The surface this nanobody covers on its target, a RelE family toxin of a type II toxin-antitoxin system from Roseobacteraceae, consists of the N-terminal strand, its flanking loops and two helices. Nothing here was made or assayed: structures and binding effects alike are predictions.

Target: MKFEILFRSAAMKQFQALSKTDQRLVAAKIDKLGEDASPAGSKKLKGHDSLWRIRSGSLRVVYLQPDSEGRIFILKIGNRGRIYRNL

Starting nanobody: QVQLVESGGGLVQAGGSLRLSCAASGYTDNILAAGWFRQAPGKEREGVAAMNFLSDKTLYADSVKGRFTISRDKGKNTVYLQMDSLKPEDTATYYCAASNSLGRSGRFDHWGQGTQVTVSS

A model of the two together, with the target as the first chain:
């Protein structure tokens, strides 16, 4: 893998609250970030220097582009309508 | 801080089975991977099995495939290594390890003290 994946505490709680099916699908998307930090369908969030998101069905995963040490931090996981609050 | 404690090691005859346990305590919420390593006297430490905690995908060394199974109990913060069809070559100190990341190098941040497994012929 090209990058290390880490979770902030909030994202871990949000992941654990998902159904098993959603956990499996979201985990597959997050694992792919380890090879490509800007995969097809990813989007930079306006007004934030390094914040991006990927989709898994109705769910979004908000993350930072890799830092100088090659680490990608997963910040939030949730439904589109709520995930962008308090960024 | 994360502390890992292995248990379940011992002396067993070739062909027998053992189940190792690795209990995690402390700040465990952000552990994303765990693995088992072993080291025989005079040899380098080697990876045996690992598990990705997001996907539950597992990896095994070729020498143990089909004989060893890594598993976990989320509720107990415990990782297991089921070892079947044991061979004298499996004799080693077995270490549990855990990581706060899913990384390109399989890096492990936390290590247990080890438990001895001895397989007699």
């Amino acid at each position: 893998m090209k990058f290390e994946i880490l979770f902030r505490s909030a994202a871990m709680k949000q992941f654990q609250a998902l159904s098993k099916t959603d956990q499996r699908l979201v985990a597959a998307k997050i694992d792919k970030l380890g090879e490509d930090a800007s995969p097809a369908g990813s989007k930079k969030l306006k007004g934030h220097d390094s914040l991006w998101r990927i989709r898994s069905g109705s769910l979004r995963v908000v993350y930072l582009q890799p830092d100088s040490e090659g680490r990608i931090f997963i910040l939030k996981i949730g439904n589109r309508g709520r995930i962008y609050r308090n960024l | 801080q994360v502390q890992l404690v292995e248990s379940g090691g011992g002396l067993v005859q070739a062909g027998g089975s053992l189940r190792l346990s690795c209990a995690a305590s402390g700040y465990t919420d952000n552990i994303l991977a765990a693995g088992w390593f072993r080291q025989a006297p005079g040899k380098e430490r080697e990876g045996v099995a690992a598990m990705n905690f997001l996907s539950d995908k597992t990896l095994y060394a070729d020498s143990v495939k089909g004989r060893f199974t890594i598993s976990r109990d989320k509720g107990k913060n415990t990782v297991y290594l089921q070892m079947d069809s044991l061979k004298p070559e499996d004799t080693a100190t077995y270490y549990c390890a855990a990581s706060n990341s899913l990384g390109r190098s399989g890096r492990f941040d936390h290590w247990g003290q080890g438990t001895q497994v001895t397989v007699s012929s």

Numbering is sequential along each chain, with no antibody scheme. Each step alters the incumbent, the best design so far, and is judged against it.

Step 1 is G103D in CDR3, where the binder's glycine only grazes target Met1 and Glu4. The calculation strongly disfavors it. No reliable binding mode emerges, possibly because the new carboxylate is repelled by Glu4.

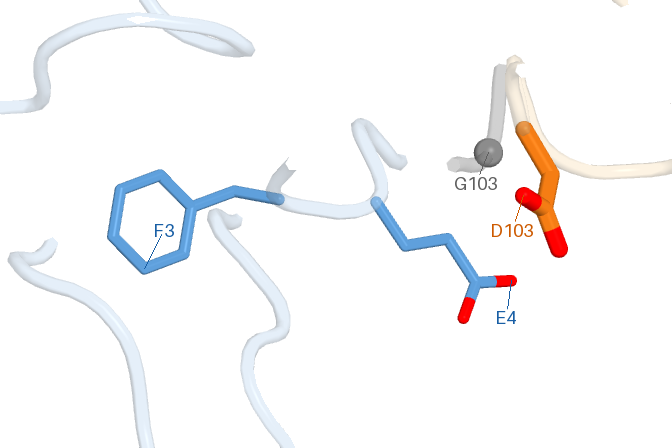
G103D near target Phe3 and Glu4, with the old side chain gray, the new one orange and target residues blue, as in all close-ups. Here and below, any dashes link polar atoms that lie close in one sampled model; some don't hold up in repeat predictions, and the text doesn't count them.

Step 2, R104K, changes a CDR3 arginine that rests on target Met1 and Lys2 and hydrogen-bonds to the Lys2 backbone. Computed binding is about level, and the incumbent stays. Lysine merely brushes both residues, suggesting that the arginine's contacts there contribute little.

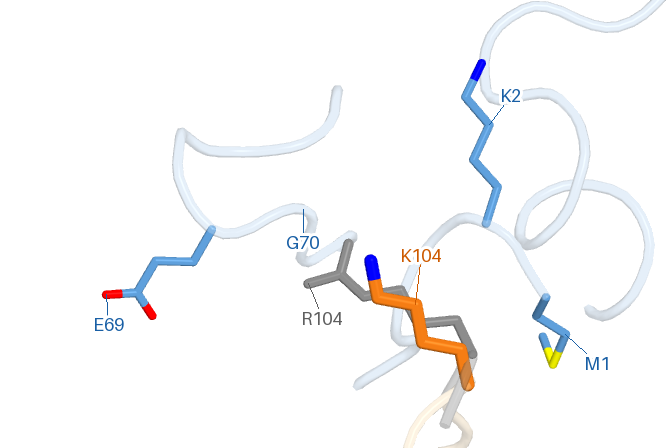
R104K with target Met1, Lys2, Glu69 and Gly70.

Step 3 is L54V in CDR2, whose leucine sits in a hydrophobic patch formed by target Phe7, Phe15, Ala27 and Ile30. The substitution is predicted to weaken binding. Valine keeps the other contacts but loses Ile30, so it is probably too short to fill the patch.

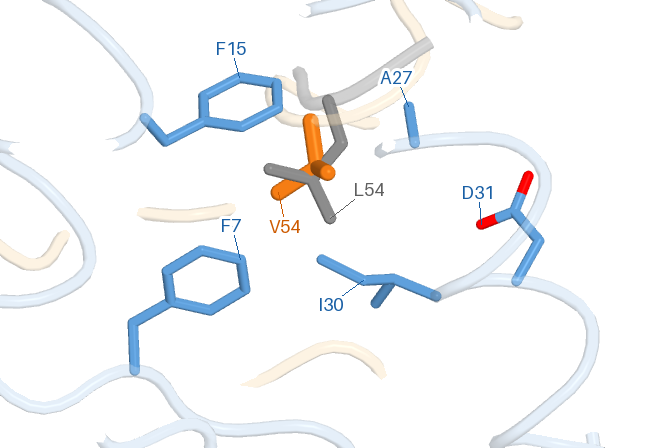
L54V with target Phe7, Phe15, Ala27, Ile30 and Asp31.

Step 4, S55V, replaces the neighboring serine, which hardly reaches target Ala27 and Asp31. Computed binding goes up, and Val55 joins the incumbent. Valine packs against both residues, and binder Leu54 now meets Asp31 too. A compact nonpolar group seems to close a gap against this helix.

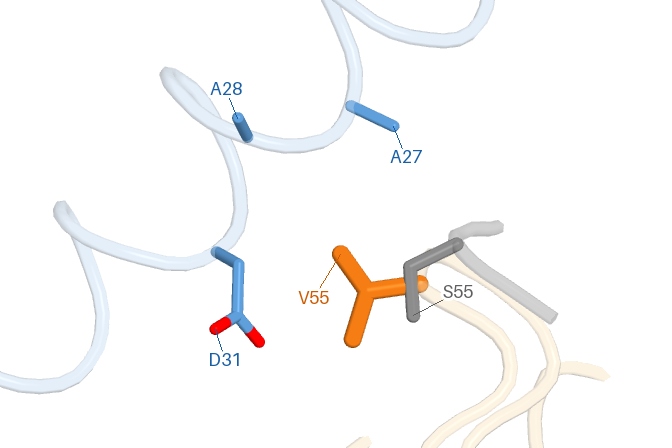
S55V with target Ala27, Ala28 and Asp31.

Step 5 is L102R in CDR3. The leucine lies against target Met1, and its backbone hydrogen-bonds to that of target Ile5. Predicted binding falls sharply, and the complex cannot be modelled with confidence. Arginine could in principle make the same backbone bond, so its long, charged side chain is the likely problem.

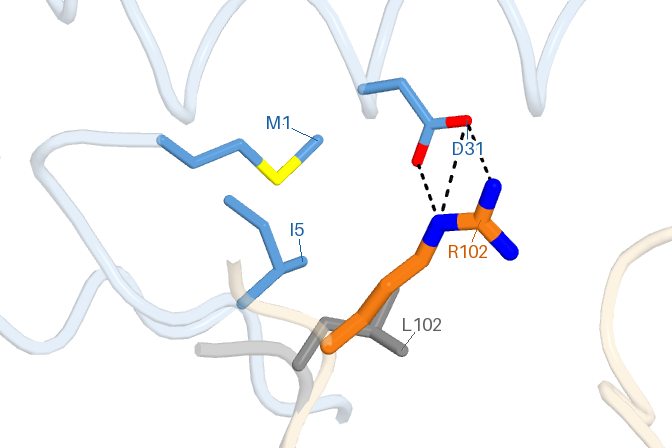
L102R with target Met1, Ile5 and Asp31.

Step 6, G103Y, returns to the CDR3 glycine, now in faint contact with target Glu4 alone. The calculation favors it, and Tyr103 is carried forward. Tyrosine packs on target Met1, Ile5 and Asp31 and hydrogen-bonds to Asp31. Nearby, binder Arg104 trades its packing on Lys2 for Glu4, and Leu102 leaves Met1. The ring plausibly fills open space between strand and helix, while its hydroxyl suits the acid that aspartate could not have paired with so readily.

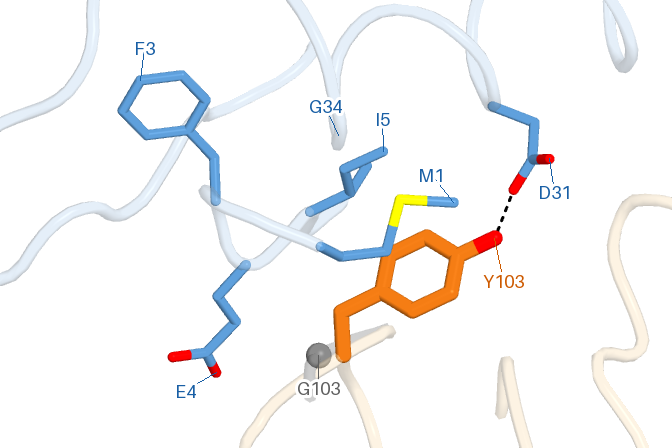
G103Y with target Met1, Phe3, Glu4, Ile5, Asp31 and Gly34.

Step 7 repeats R104K, with the binder's arginine now lying against target Glu4. Predicted binding is essentially unchanged, and arginine is retained. Lysine makes the same contact, so either long, positive side chain appears to serve beside this acid.

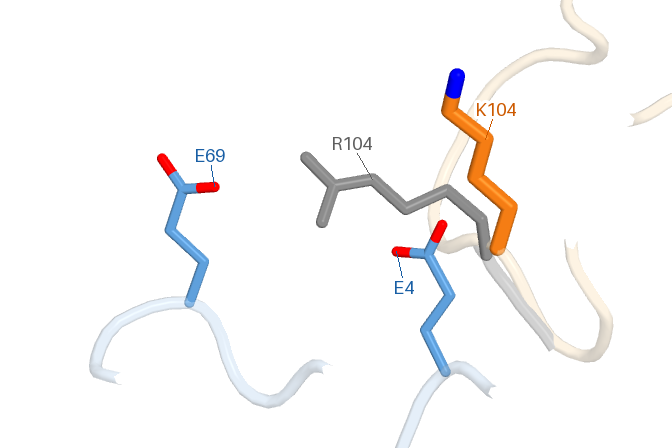
R104K with target Glu4 and Glu69.

Step 8 is S101F, at a CDR3 serine that hydrogen-bonds to target Glu4 and fits against Glu4 and Leu6. It is predicted to weaken binding greatly. The model finds no dependable placement; phenylalanine lacks the hydroxyl and may be too bulky so close to the strand.

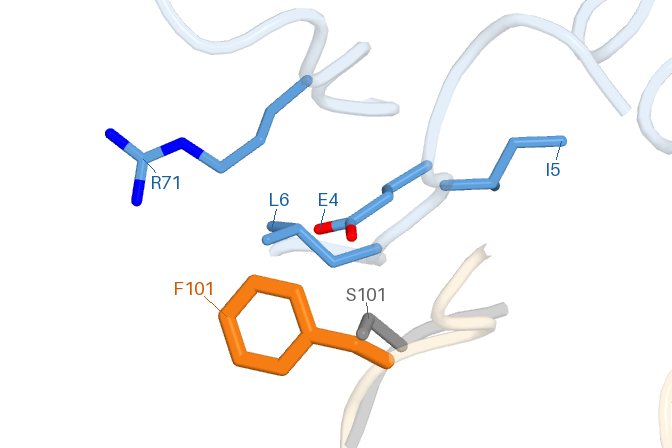
S101F with target Glu4, Ile5, Leu6 and Arg71.

Step 9, N30A, moves to CDR1, where the asparagine hydrogen-bonds to target Ser9 and leans on Met12. Computed binding goes down. Alanine loses Ser9 and scarcely reaches Met12, so the cost could come from the lost bond, the lost packing or both.

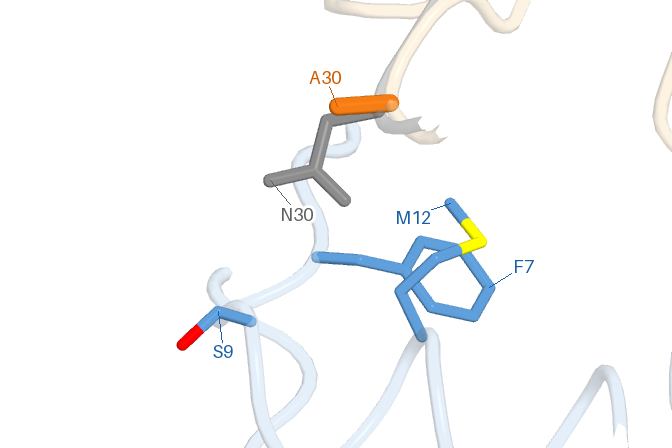
N30A with target Phe7, Ser9 and Met12.

Step 10 is L54T. The binder's leucine currently contacts target Phe7, Phe15, Ala27, Ile30 and Asp31. The substitution is heavily disfavored by the calculation, which yields no convincing complex. Threonine is short like valine and also brings a hydroxyl, probably a poor match for this greasy patch.

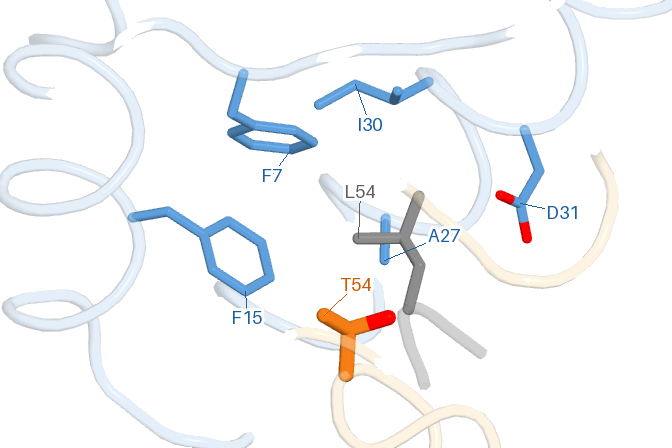
L54T with target Phe7, Phe15, Ala27, Ile30 and Asp31.

Step 11, L54P, replaces the same leucine on the same patch. Computed binding drops steeply, with no trustworthy pose to inspect. Proline is nonpolar, but it lacks leucine's reach and may also distort the CDR2 backbone.

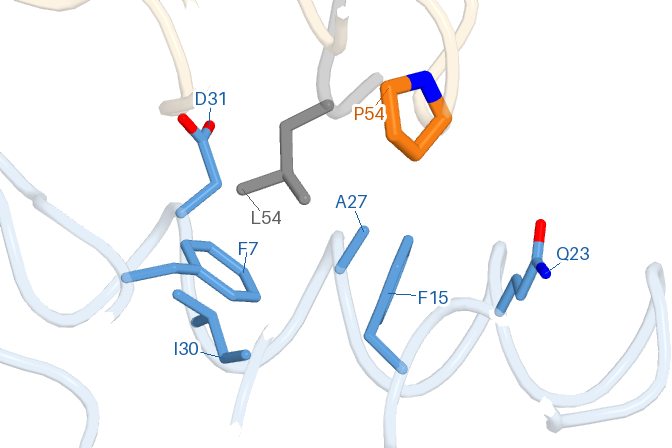
L54P with target Phe7, Phe15, Gln23, Ala27, Ile30 and Asp31.

Step 12 is N30Y, at the CDR1 asparagine that bonds to target Ser9 and touches Met12. The calculation shows no clear preference, so Asn30 remains. Tyrosine packs against both residues without the hydrogen bond. Taken with alanine, this suggests that the bond is dispensable if the side chain covers enough surface.

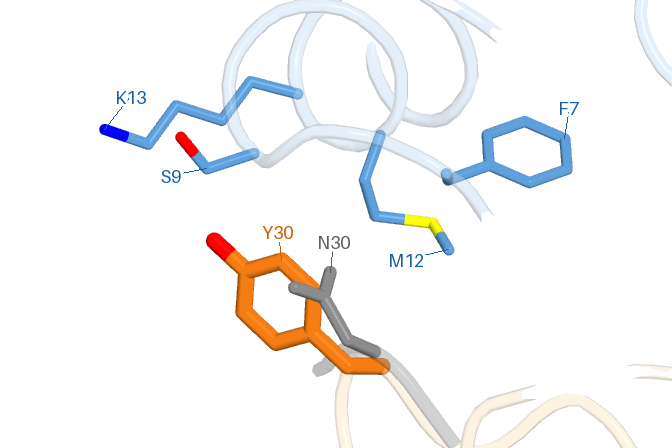
N30Y with target Phe7, Ser9, Met12 and Lys13.

Step 13, Y103R, exchanges the CDR3 tyrosine that spans target Met1, Ile5 and Asp31 and hydrogen-bonds to Asp31. Weaker binding is predicted. Arginine gives up those contacts to lie against Glu4 and form a salt bridge with it. Binder Arg104 gains contact with Met1, while binder Leu32 loses Met12. The charge pair apparently does not repay the loss of the ring's packing and hydrogen bond.

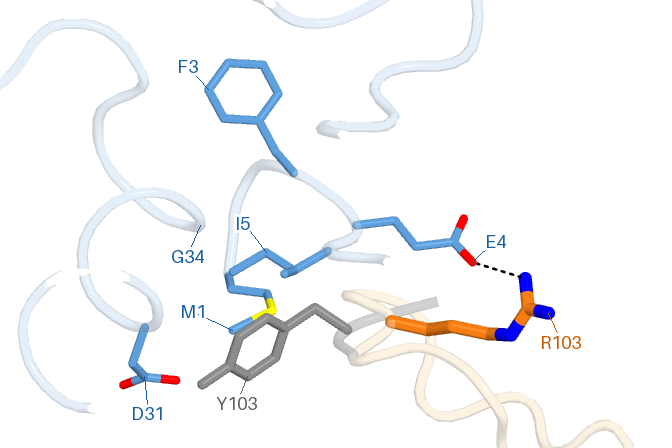
Y103R with target Met1, Phe3, Glu4, Ile5, Asp31 and Gly34.

Step 14 is L102K, at a binder leucine whose only steady contact is now the backbone bond to target Ile5. The calculation disfavors it by a wide margin and settles on no credible pose. As with arginine, a long, charged side chain may unsettle the backbone pairing, though the contacts do not show how.

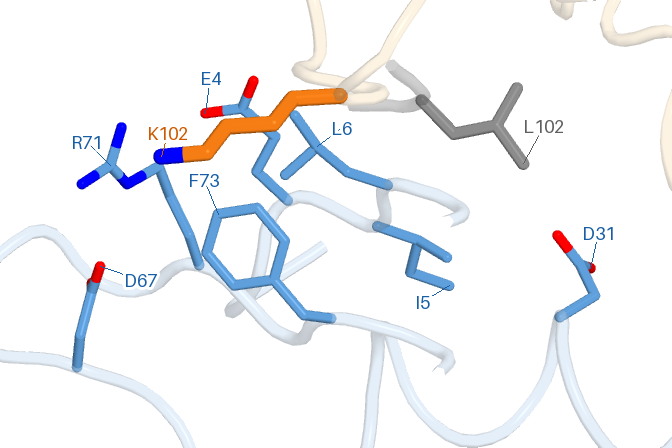
L102K laid onto the earlier design's pose, with target Glu4, Ile5, Leu6, Asp31, Asp67, Arg71 and Phe73.

Step 15, V55L, enlarges the CDR2 valine that sits against target Ala27 and Asp31. Computed binding goes far down. Leucine still touches both, but binder Asn52 loses its hydrogen bond to Asp31, and Tyr103 no longer packs on that residue. The larger side chain probably crowds the site and displaces its neighbors.

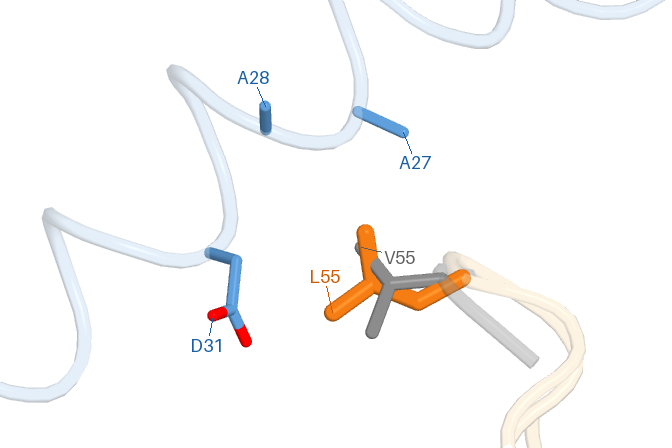
V55L with target Ala27, Ala28 and Asp31.

Step 16 is S105G, at a CDR3 serine with no persistent contact with the target. It is predicted to strengthen binding, and Gly105 enters the incumbent. Glycine makes no steady contact either, so the contacts leave the gain unexplained; extra backbone freedom in the loop is one possibility.

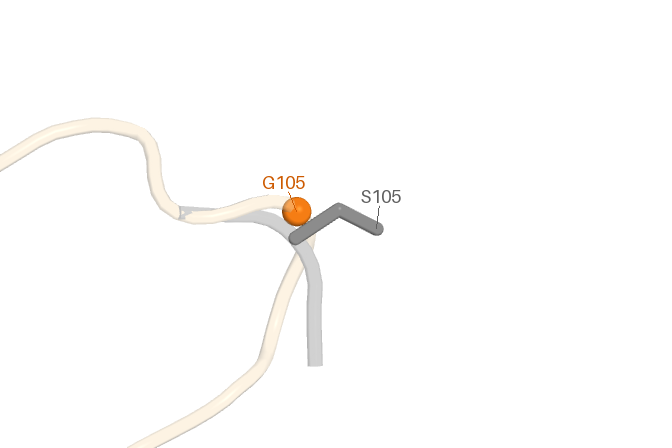
S105G, with no target residue close enough to be drawn.

The best design overall carries S55V/G103Y/S105G. The calculation favors it strongly over the starting nanobody and models its interface with confidence.

Its sequence: QVQLVESGGGLVQAGGSLRLSCAASGYTDNILAAGWFRQAPGKEREGVAAMNFLVDKTLYADSVKGRFTISRDKGKNTVYLQMDSLKPEDTATYYCAASNSLYRGGRFDHWGQGTQVTVSS

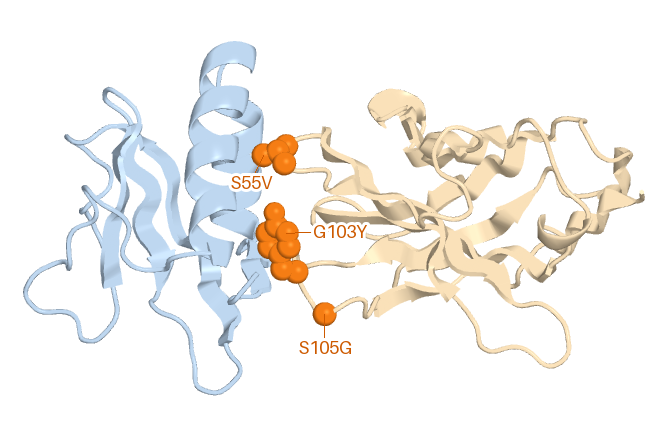
The whole final complex, target pale blue and binder pale orange, with side chains that differ from the start as orange spheres.

On the target's helices, the predictions favor leucine at binder position 54, reaching into the patch of Phe7, Phe15, Ala27 and Ile30, and a compact valine at 55 against Ala27 and Asp31. Target Asp31 takes hydrogen bonds from binder Asn52 and Tyr103, whose ring also covers Met1 and Ile5. Binder Leu32 rests on Phe7 and Met12, although neither it nor Asn52 was varied.

Along the target's strand, they favor a small hydrogen-bonding serine at 101 beside Glu4, and leucine at 102, whose backbone pairs with Ile5. Arg104 forms a salt bridge with Glu4 in the best design, though lysine did about as well in earlier ones. Glycine is preferred to serine at 105, and position 30 accepts asparagine or tyrosine.

The calculation argues against short or polar residues at 54, leucine's extra bulk at 55, alanine at 30, a large ring at 101, positive charge at 102, and either aspartate or arginine in place of tyrosine at 103.